The target is an archaeal HEPN domain-containing protein, or possibly one domain of it: MKGYEECMGNGLLRKIPPSRQKAGESMKAAKNWIGEAEKNIQNQTFNSSVISSYLAMFHSARSILFKDGVREKSHFCIARYLEEKYAKPGSLEQKWIDLLDYYRDLRHERPIQHKFFH

The starting binder is a nanobody of 124 residues: QVQLVESGGGLVQTGDSLRLSCAASGRTSFLINLGWFRQAPGKERELVAAINEFLDSTYYADFAKGRFTISRDNAKNMLYLRMSSLKPEDTAVYYCAASPIPPLVLPANQYQYWGQGTQVTVSS

A model of the two together, with the target as the first chain:
Amino acid sequence: MKGYEECMGNGLLRKIPPSRQKAGESMKAAKNWIGEAEKNIQNQTFNSSVISSYLAMFHSARSILFKDGVREKSHFCIARYLEEKYAKPGSLEQKWIDLLDYYRDLRHERPIQHKFFH
Amino acid sequence: QVQLVESGGGLVQTGDSLRLSCAASGRTSFLINLGWFRQAPGKERELVAAINEFLDSTYYADFAKGRFTISRDNAKNMLYLRMSSLKPEDTAVYYCAASPIPPLVLPANQYQYWGQGTQVTVSS
């Protein structure tokens, strides 16, 4: 099995003591990023909005991991954990995992495209 | 990656109804907001209506409320705008657009994908 098993085997997901406090802190961070994005949506670039949306989703995902007693060392692996433990069993719709993957890829793969060389 | 194609525009008379269609193809599962914009000659592109796929919520501009209905058919991967009681001031190019950005009401620069547009002309 790829993804989740490799993340665990490579130490990119590791067990830690579950923490409601850290889960709560991550959720607060997620809400702050959502609030900043909404406050500035009219004045910020599309790329800035993607980054803010990603950070909000990432911190929401980390809240779940902290509640489950898991720590990620890779943003790729946080999505694999949620896919394995939540999406496959039906507790979370797969579309949210797909969105998290999309934002991560857009942030890494696609710099601002230079369109002035038409 | 994602392609949007509008259809259903044309010339109609004041008071007529018209339904615009937008066919979406490609990797659409990450698009949160689908919307219709319009641009009249000499004016800025403006949001007409939007639907948030993840929250099942809709937005309508003030000029559209009570006359226009946004809807979608997930099985056919289609977005619709039903326009009724059309007025000459509704004359514009209408654009289908899609965005991965979560807020329902977004300015045009936050929409990533756009169709080519379809002309709607409402005569007196």

The site is a largely helical surface of the target. The binder's CDR1 rests on target Leu99 and Tyr102, its CDR2 meets target Lys95 and Trp96, and its CDR3 spreads across target residues including Ile41, Phe46, Val50, Ser53 and Tyr103. Numbering is sequential along each chain, not by an antibody scheme, and every mutation is in the binder.

All structures and outcomes here come from computation, with nothing measured. We compare each variant with the parent sequence, meaning the best design up to that point.

We begin with Leu106Arg+Tyr113Phe, which scores below the parent sequence. Binder Leu106 lies against target Ile41, while binder Tyr113 only grazes target Tyr102. The variant cannot be placed reliably, but a charge facing isoleucine is a plausible liability. We keep the starting design.

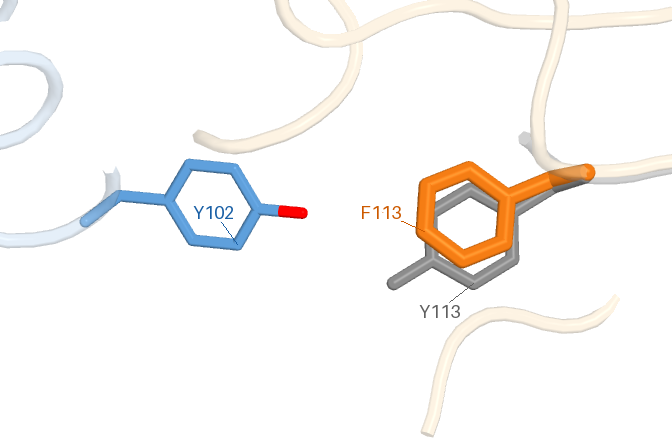
Tyr113Phe is overlaid on the parent's pose near target Tyr102, with the old side chain gray, the new one orange and the target blue. Each close-up shows one of several predicted models, with close polar atoms joined by dashes; the text counts only contacts that most of the models share.

Pro102Leu+Leu104His scores above the parent sequence. Binder Leu102 keeps proline's contact with target Ser53, adds a backbone hydrogen bond to it and reaches target Met57. Next door, binder Pro103 gains target Ala37 and Glu38, although binder Phe54 leaves target Lys95. Neither residue at binder position 104 makes a steady contact, so Leu102 is the likelier contributor. We carry both mutations forward.

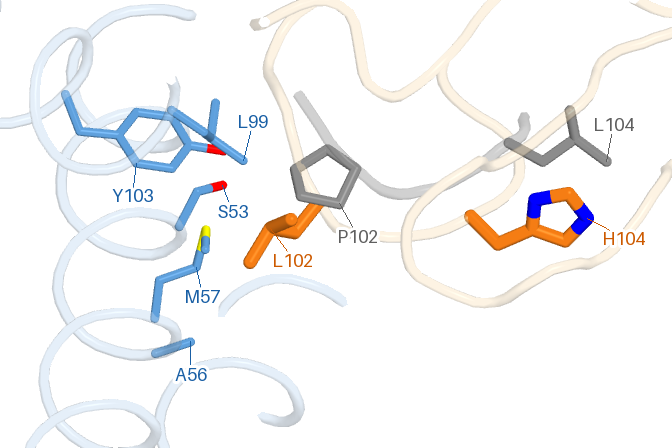
Pro102Leu+Leu104His is shown with target Ser53, Ala56 and Met57.

Ser29Asp+Leu102Trp is expected to reduce affinity sharply, and no dependable pose emerges. Tryptophan may be too large for the place leucine occupies by target Ser53 and Met57. Binder Ser29 only brushes target Lys95 and Asp98, where an aspartate would face both charges.

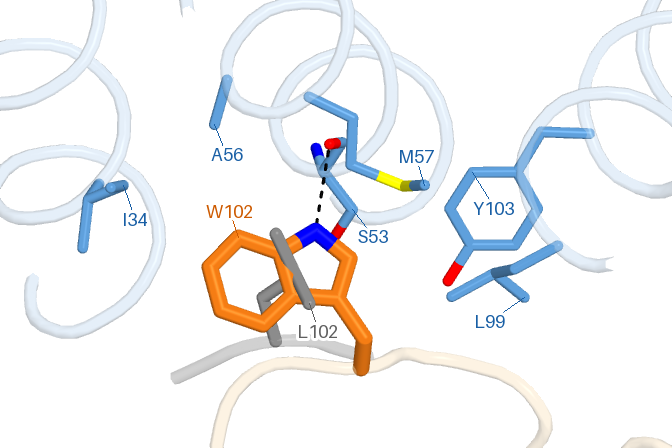
Leu102Trp is shown among target Ile34, Ser53, Met57 and Tyr103.

Ser99Asp+Leu102Trp also scores far below the parent sequence, again without a reliable pose. The shared tryptophan strengthens our suspicion of crowding. Still, binder Ser99 sits at the edge of target Phe46, where a new charge could carry its own cost.

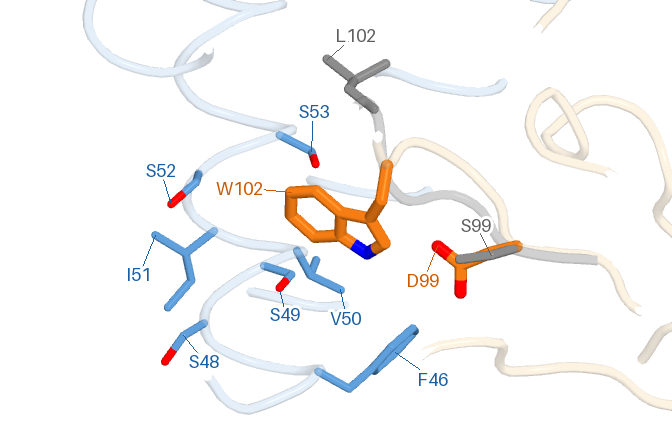
Ser99Asp+Leu102Trp is overlaid on the parent's pose beside target Phe46, Val50 and Ser53.

With Ser99Asn+Ile101Asp, we expect a large reduction in affinity. Binder Ser99 hardly engages the target, but binder Ile101 nestles against target Phe46, Ser49 and Val50. The variant's placement is uncertain, so we can only infer that this mostly nonpolar patch cannot repay the cost of stripping water from a carboxylate.

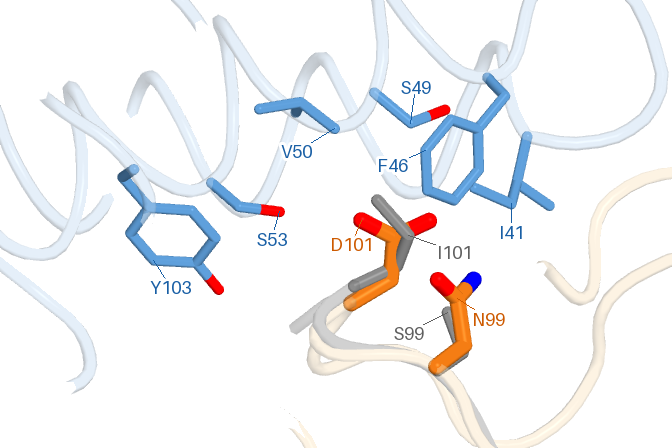
Ser99Asn+Ile101Asp is overlaid on the parent's pose near target Phe46, Ser49 and Val50.

Leu102Phe+Pro107Ser scores far below the parent sequence and has no trustworthy pose. Another aromatic ring replaces the leucine facing target Ser53 and Met57, again suggesting a size limit. Losing binder Pro107 may also loosen the loop where it meets target Ile41 and Gln42.

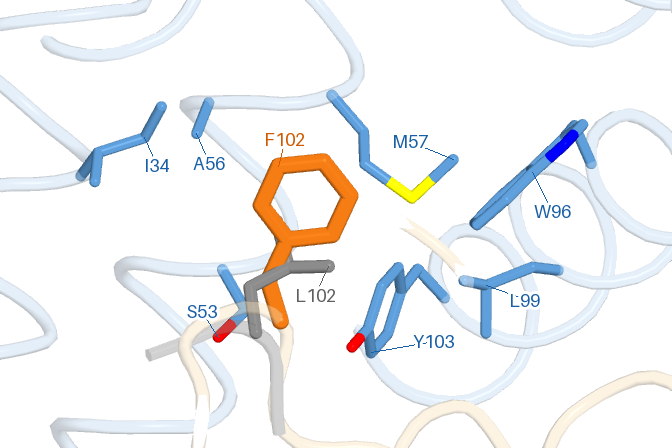
Leu102Phe is shown with target Ile34, Ser53, Met57 and Trp96.

Glu53Trp+Leu102Val scores below the parent sequence. Binder Glu53 forms a salt bridge with target Lys95, which tryptophan replaces with simple packing. The shorter valine keeps the backbone hydrogen bond to target Ser53 but no longer reaches target Met57, and binder Ile32 loses target Trp96. Any of these losses could matter.

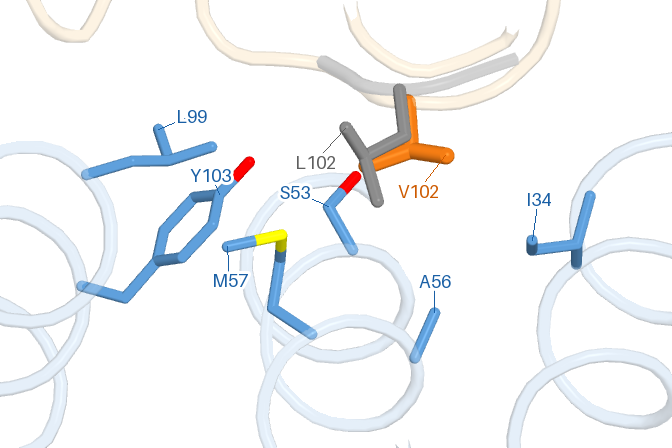
Leu102Val appears beside target Ser53, Ala56 and Met57.

Ser29Ile+Pro100Ile is expected to enhance affinity. Where serine made only glancing contact, binder Ile29 lies against target Lys95, Asp98, Leu99 and Tyr102. Binder Ile100 keeps proline's contacts, including the backbone hydrogen bond to target Tyr103, and adds packing against target Leu99 and Tyr103. The extra nonpolar coverage appears to outweigh the hydrogen bonds lost from binder Gln110 to the target Ile41 backbone and from binder Gln112 to target Tyr102. This variant becomes the parent sequence.

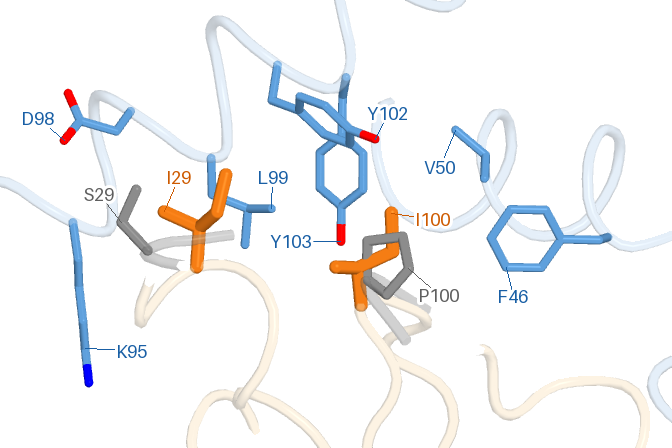
Ser29Ile+Pro100Ile is shown with target Phe46, Lys95, Asp98, Leu99, Tyr102 and Tyr103.

Ile32Trp+Ile100Pro scores far below this new parent. Restoring proline gives up that position's contact with target Leu99, though the backbone hydrogen bond survives. Binder Trp32 touches target Trp96 and Leu99 just as isoleucine did, so its bulk brings no new partner.

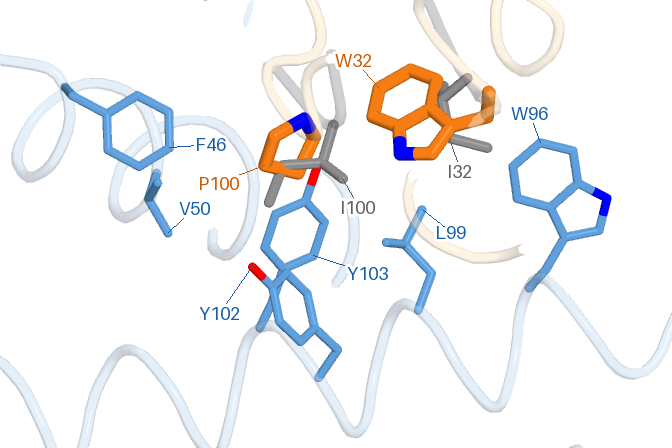
Ile32Trp+Ile100Pro appears with target Phe46, Trp96, Leu99 and Tyr103.

Ile32Val+Phe54Trp scores above the parent sequence. Binder Trp54 keeps phenylalanine's contacts with target Met57 and Trp96, and its larger ring system extends to target Ser60. Binder Val32 gives up target Leu99 but stays on target Trp96. Perhaps the smaller residue makes room for the larger, though we cannot separate their effects. Both join the parent sequence.

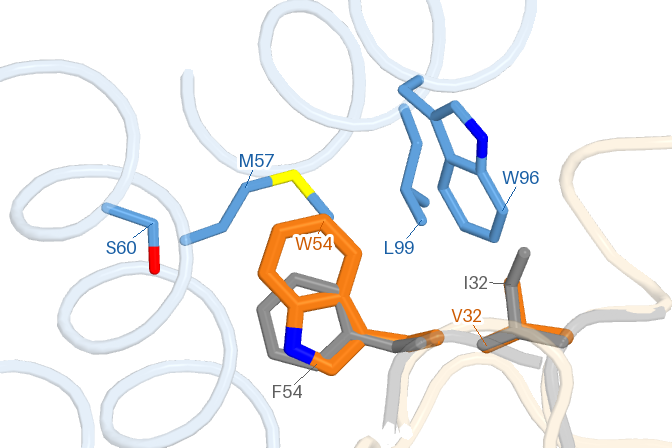
Ile32Val+Phe54Trp is shown with target Met57, Ser60, Trp96 and Leu99.

Val32Gly+Ile100Leu is expected to reduce affinity greatly. Glycine has no side chain to offer target Trp96. Binder Leu100 trades target Phe46 and Leu99 for Val50, and binder Ile29 slips off target Asp98 and Leu99. Leucine and isoleucine are the same size, so branching may matter here.

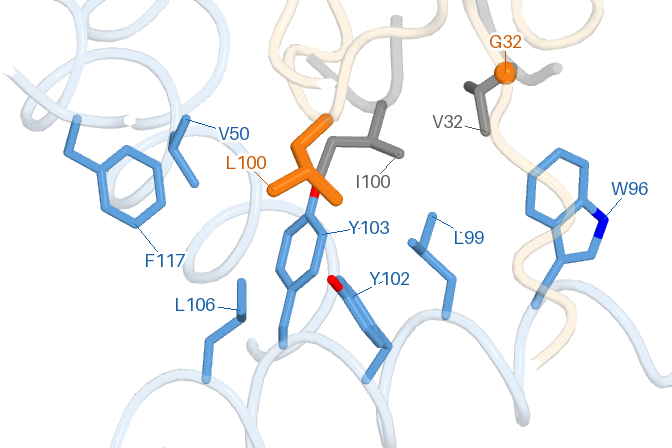
Val32Gly+Ile100Leu appears with target Val50, Trp96, Leu99 and Tyr103.

Pro103Leu+Leu106Lys lands far below the parent sequence. Binder Leu103 exchanges target Glu38 for Ile34 and Ile41, while binder Lys106 loses leucine's hold on target Ile41. Further away, binder Ile100 leaves target Leu99 and Tyr102, and binder Trp54 shifts from target Ser60 to Ala56. Proline's rigidity may have helped position the whole loop.

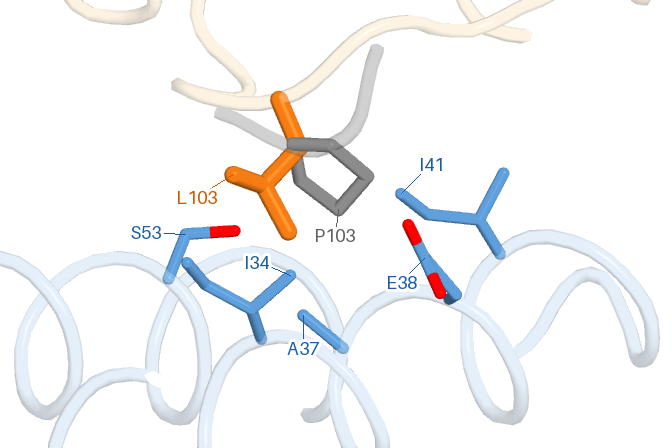
Pro103Leu is shown with target Ile34, Ala37, Glu38 and Ile41.

For Phe30Val+His104Tyr, the prediction is much reduced affinity. The mutated residues' own contacts do not explain this: binder position 30 still meets target Tyr102, and binder position 104 still skims target Glu38. However, binder Ile29 loses target Leu99 and Tyr102, and binder Val32 loses target Trp96, so the phenylalanine may brace CDR1.

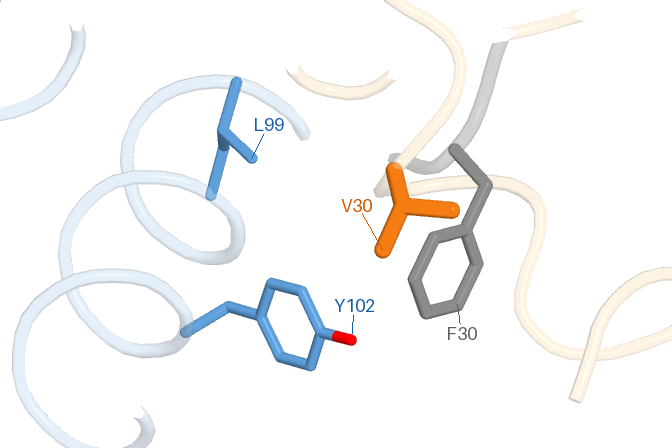
Phe30Val appears beside target Leu99 and Tyr102.

Glu53Tyr+Ile101Arg scores far below the parent sequence, with no reliable placement. Tyrosine cannot reproduce the salt bridge to target Lys95. Arginine, like aspartate earlier, brings a charge to the patch around target Phe46 and Val50, which seems to suit neither sign.

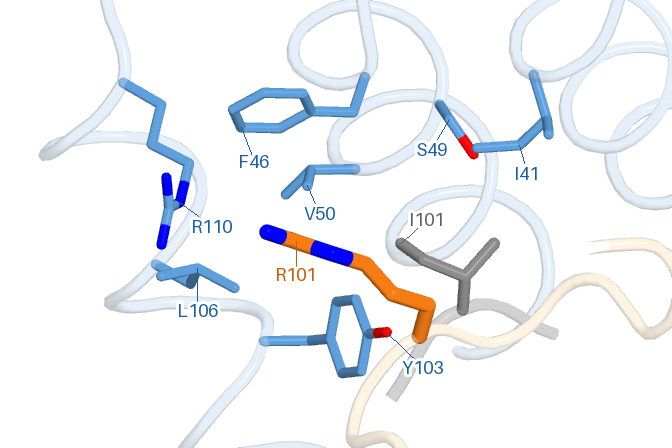
Ile101Arg is shown with target Ile41, Phe46, Ser49 and Val50.

Ile100Val+Ile101Phe is expected to reduce affinity substantially. Binder Val100 keeps the backbone hydrogen bond to target Tyr103 but loses isoleucine's packing. Binder Phe101 retains the same partners, while binder Leu106 comes off target Ile41. Nonpolar character alone is apparently not enough without the matching shape.

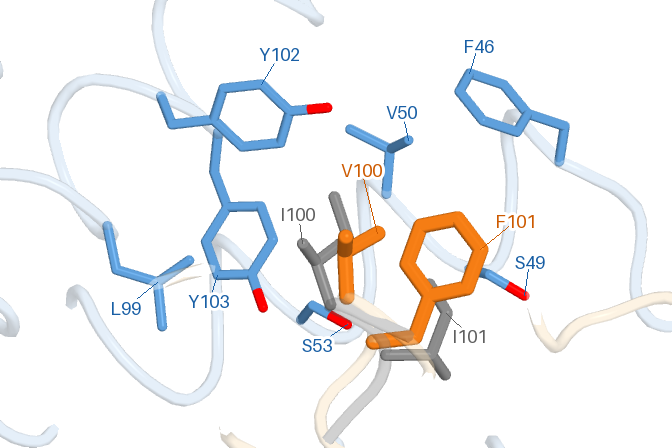
Ile100Val+Ile101Phe appears with target Phe46, Val50, Leu99 and Tyr103.

Trp54Val+Ser99Met scores far below the parent sequence and leaves the pose unresolved. Valine is probably too small to span target Met57, Ser60 and Trp96 as tryptophan does. Methionine may also crowd the spot near target Phe46 that serine occupied.

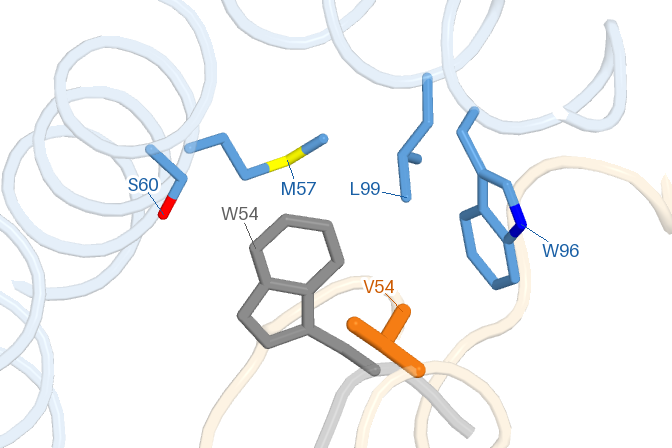
Trp54Val is shown with target Met57, Ser60 and Trp96.

Ile29Pro+Trp54Phe scores below the parent sequence. Binder Pro29 retains target Tyr102 but loses target Lys95, Asp98 and Leu99. Returning to phenylalanine forfeits target Ser60, and binder Val32 leaves target Trp96. Thinner packing in both CDR1 and CDR2 is the likely cost.

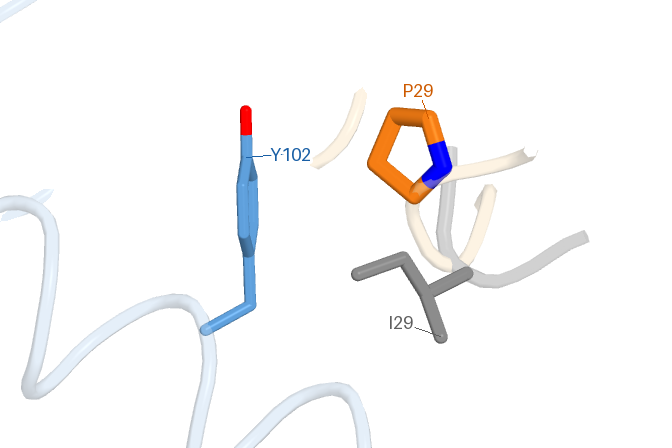
Ile29Pro appears beside target Tyr102, with the parent overlaid on the variant's pose.

Thr28Trp+Trp54Asp is expected to reduce affinity steeply, and its pose is uncertain. Binder Thr28 scarcely reaches target Lys95, so the contacts say little about that mutation. Aspartate replaces the broad ring covering target Met57 and Trp96 with a small charged group, probably a poor match.

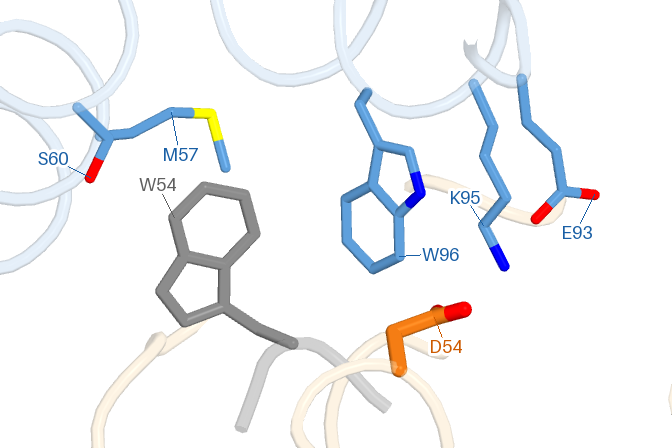
Trp54Asp is overlaid on the parent's pose near target Met57, Ser60, Glu93 and Trp96.

The best design therefore carries Ser29Ile+Ile32Val+Phe54Trp+Pro100Ile+Pro102Leu+Leu104His. It scores far above the starting nanobody, and its interface is predicted with confidence.

Its sequence is: QVQLVESGGGLVQTGDSLRLSCAASGRTIFLVNLGWFRQAPGKERELVAAINEWLDSTYYADFAKGRFTISRDNAKNMLYLRMSSLKPEDTAVYYCAASIILPHVLPANQYQYWGQGTQVTVSS

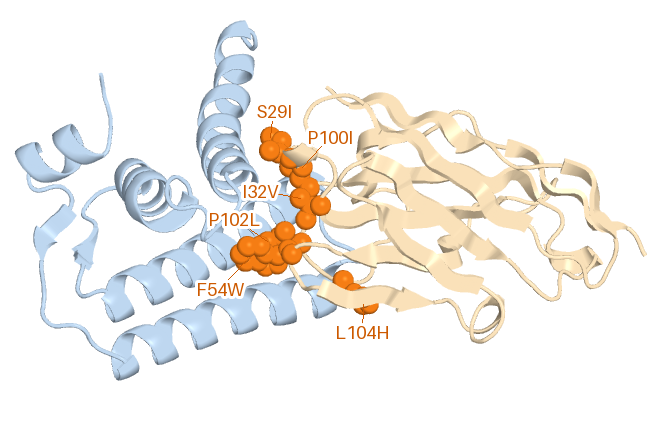
The final complex shows the target in pale blue, the binder in pale orange and the mutated side chains as orange spheres.

So what does this target want? Since the mutations come in pairs, preferences at single positions remain inferences, but the predictions favor closely fitted nonpolar side chains. In CDR3, that means binder Ile100 against target Phe46, Leu99, Tyr102 and Tyr103, binder Ile101 by target Val50, and binder Leu102 reaching target Met57. Backbone hydrogen bonds to target Tyr103 and Ser53 secure this stretch, while binder Pro103, Leu106, Pro107 and Gln110 cover the region around target Ile41.

In the other loops, the predictions favor a branched aliphatic residue at binder position 29, an aromatic at 30, a compact nonpolar residue at 32 and tryptophan at 54. Binder Glu53 supplies a salt bridge to target Lys95, although like charges remain close: binder Glu53 to target Glu93, and binder Arg72 to target Lys95.

The predictions argue against charges at binder positions 54, 101 and 106, aromatic rings at 101 and 102, and replacements that shorten or reshape the side chains at 29, 30, 54, 100 and 102.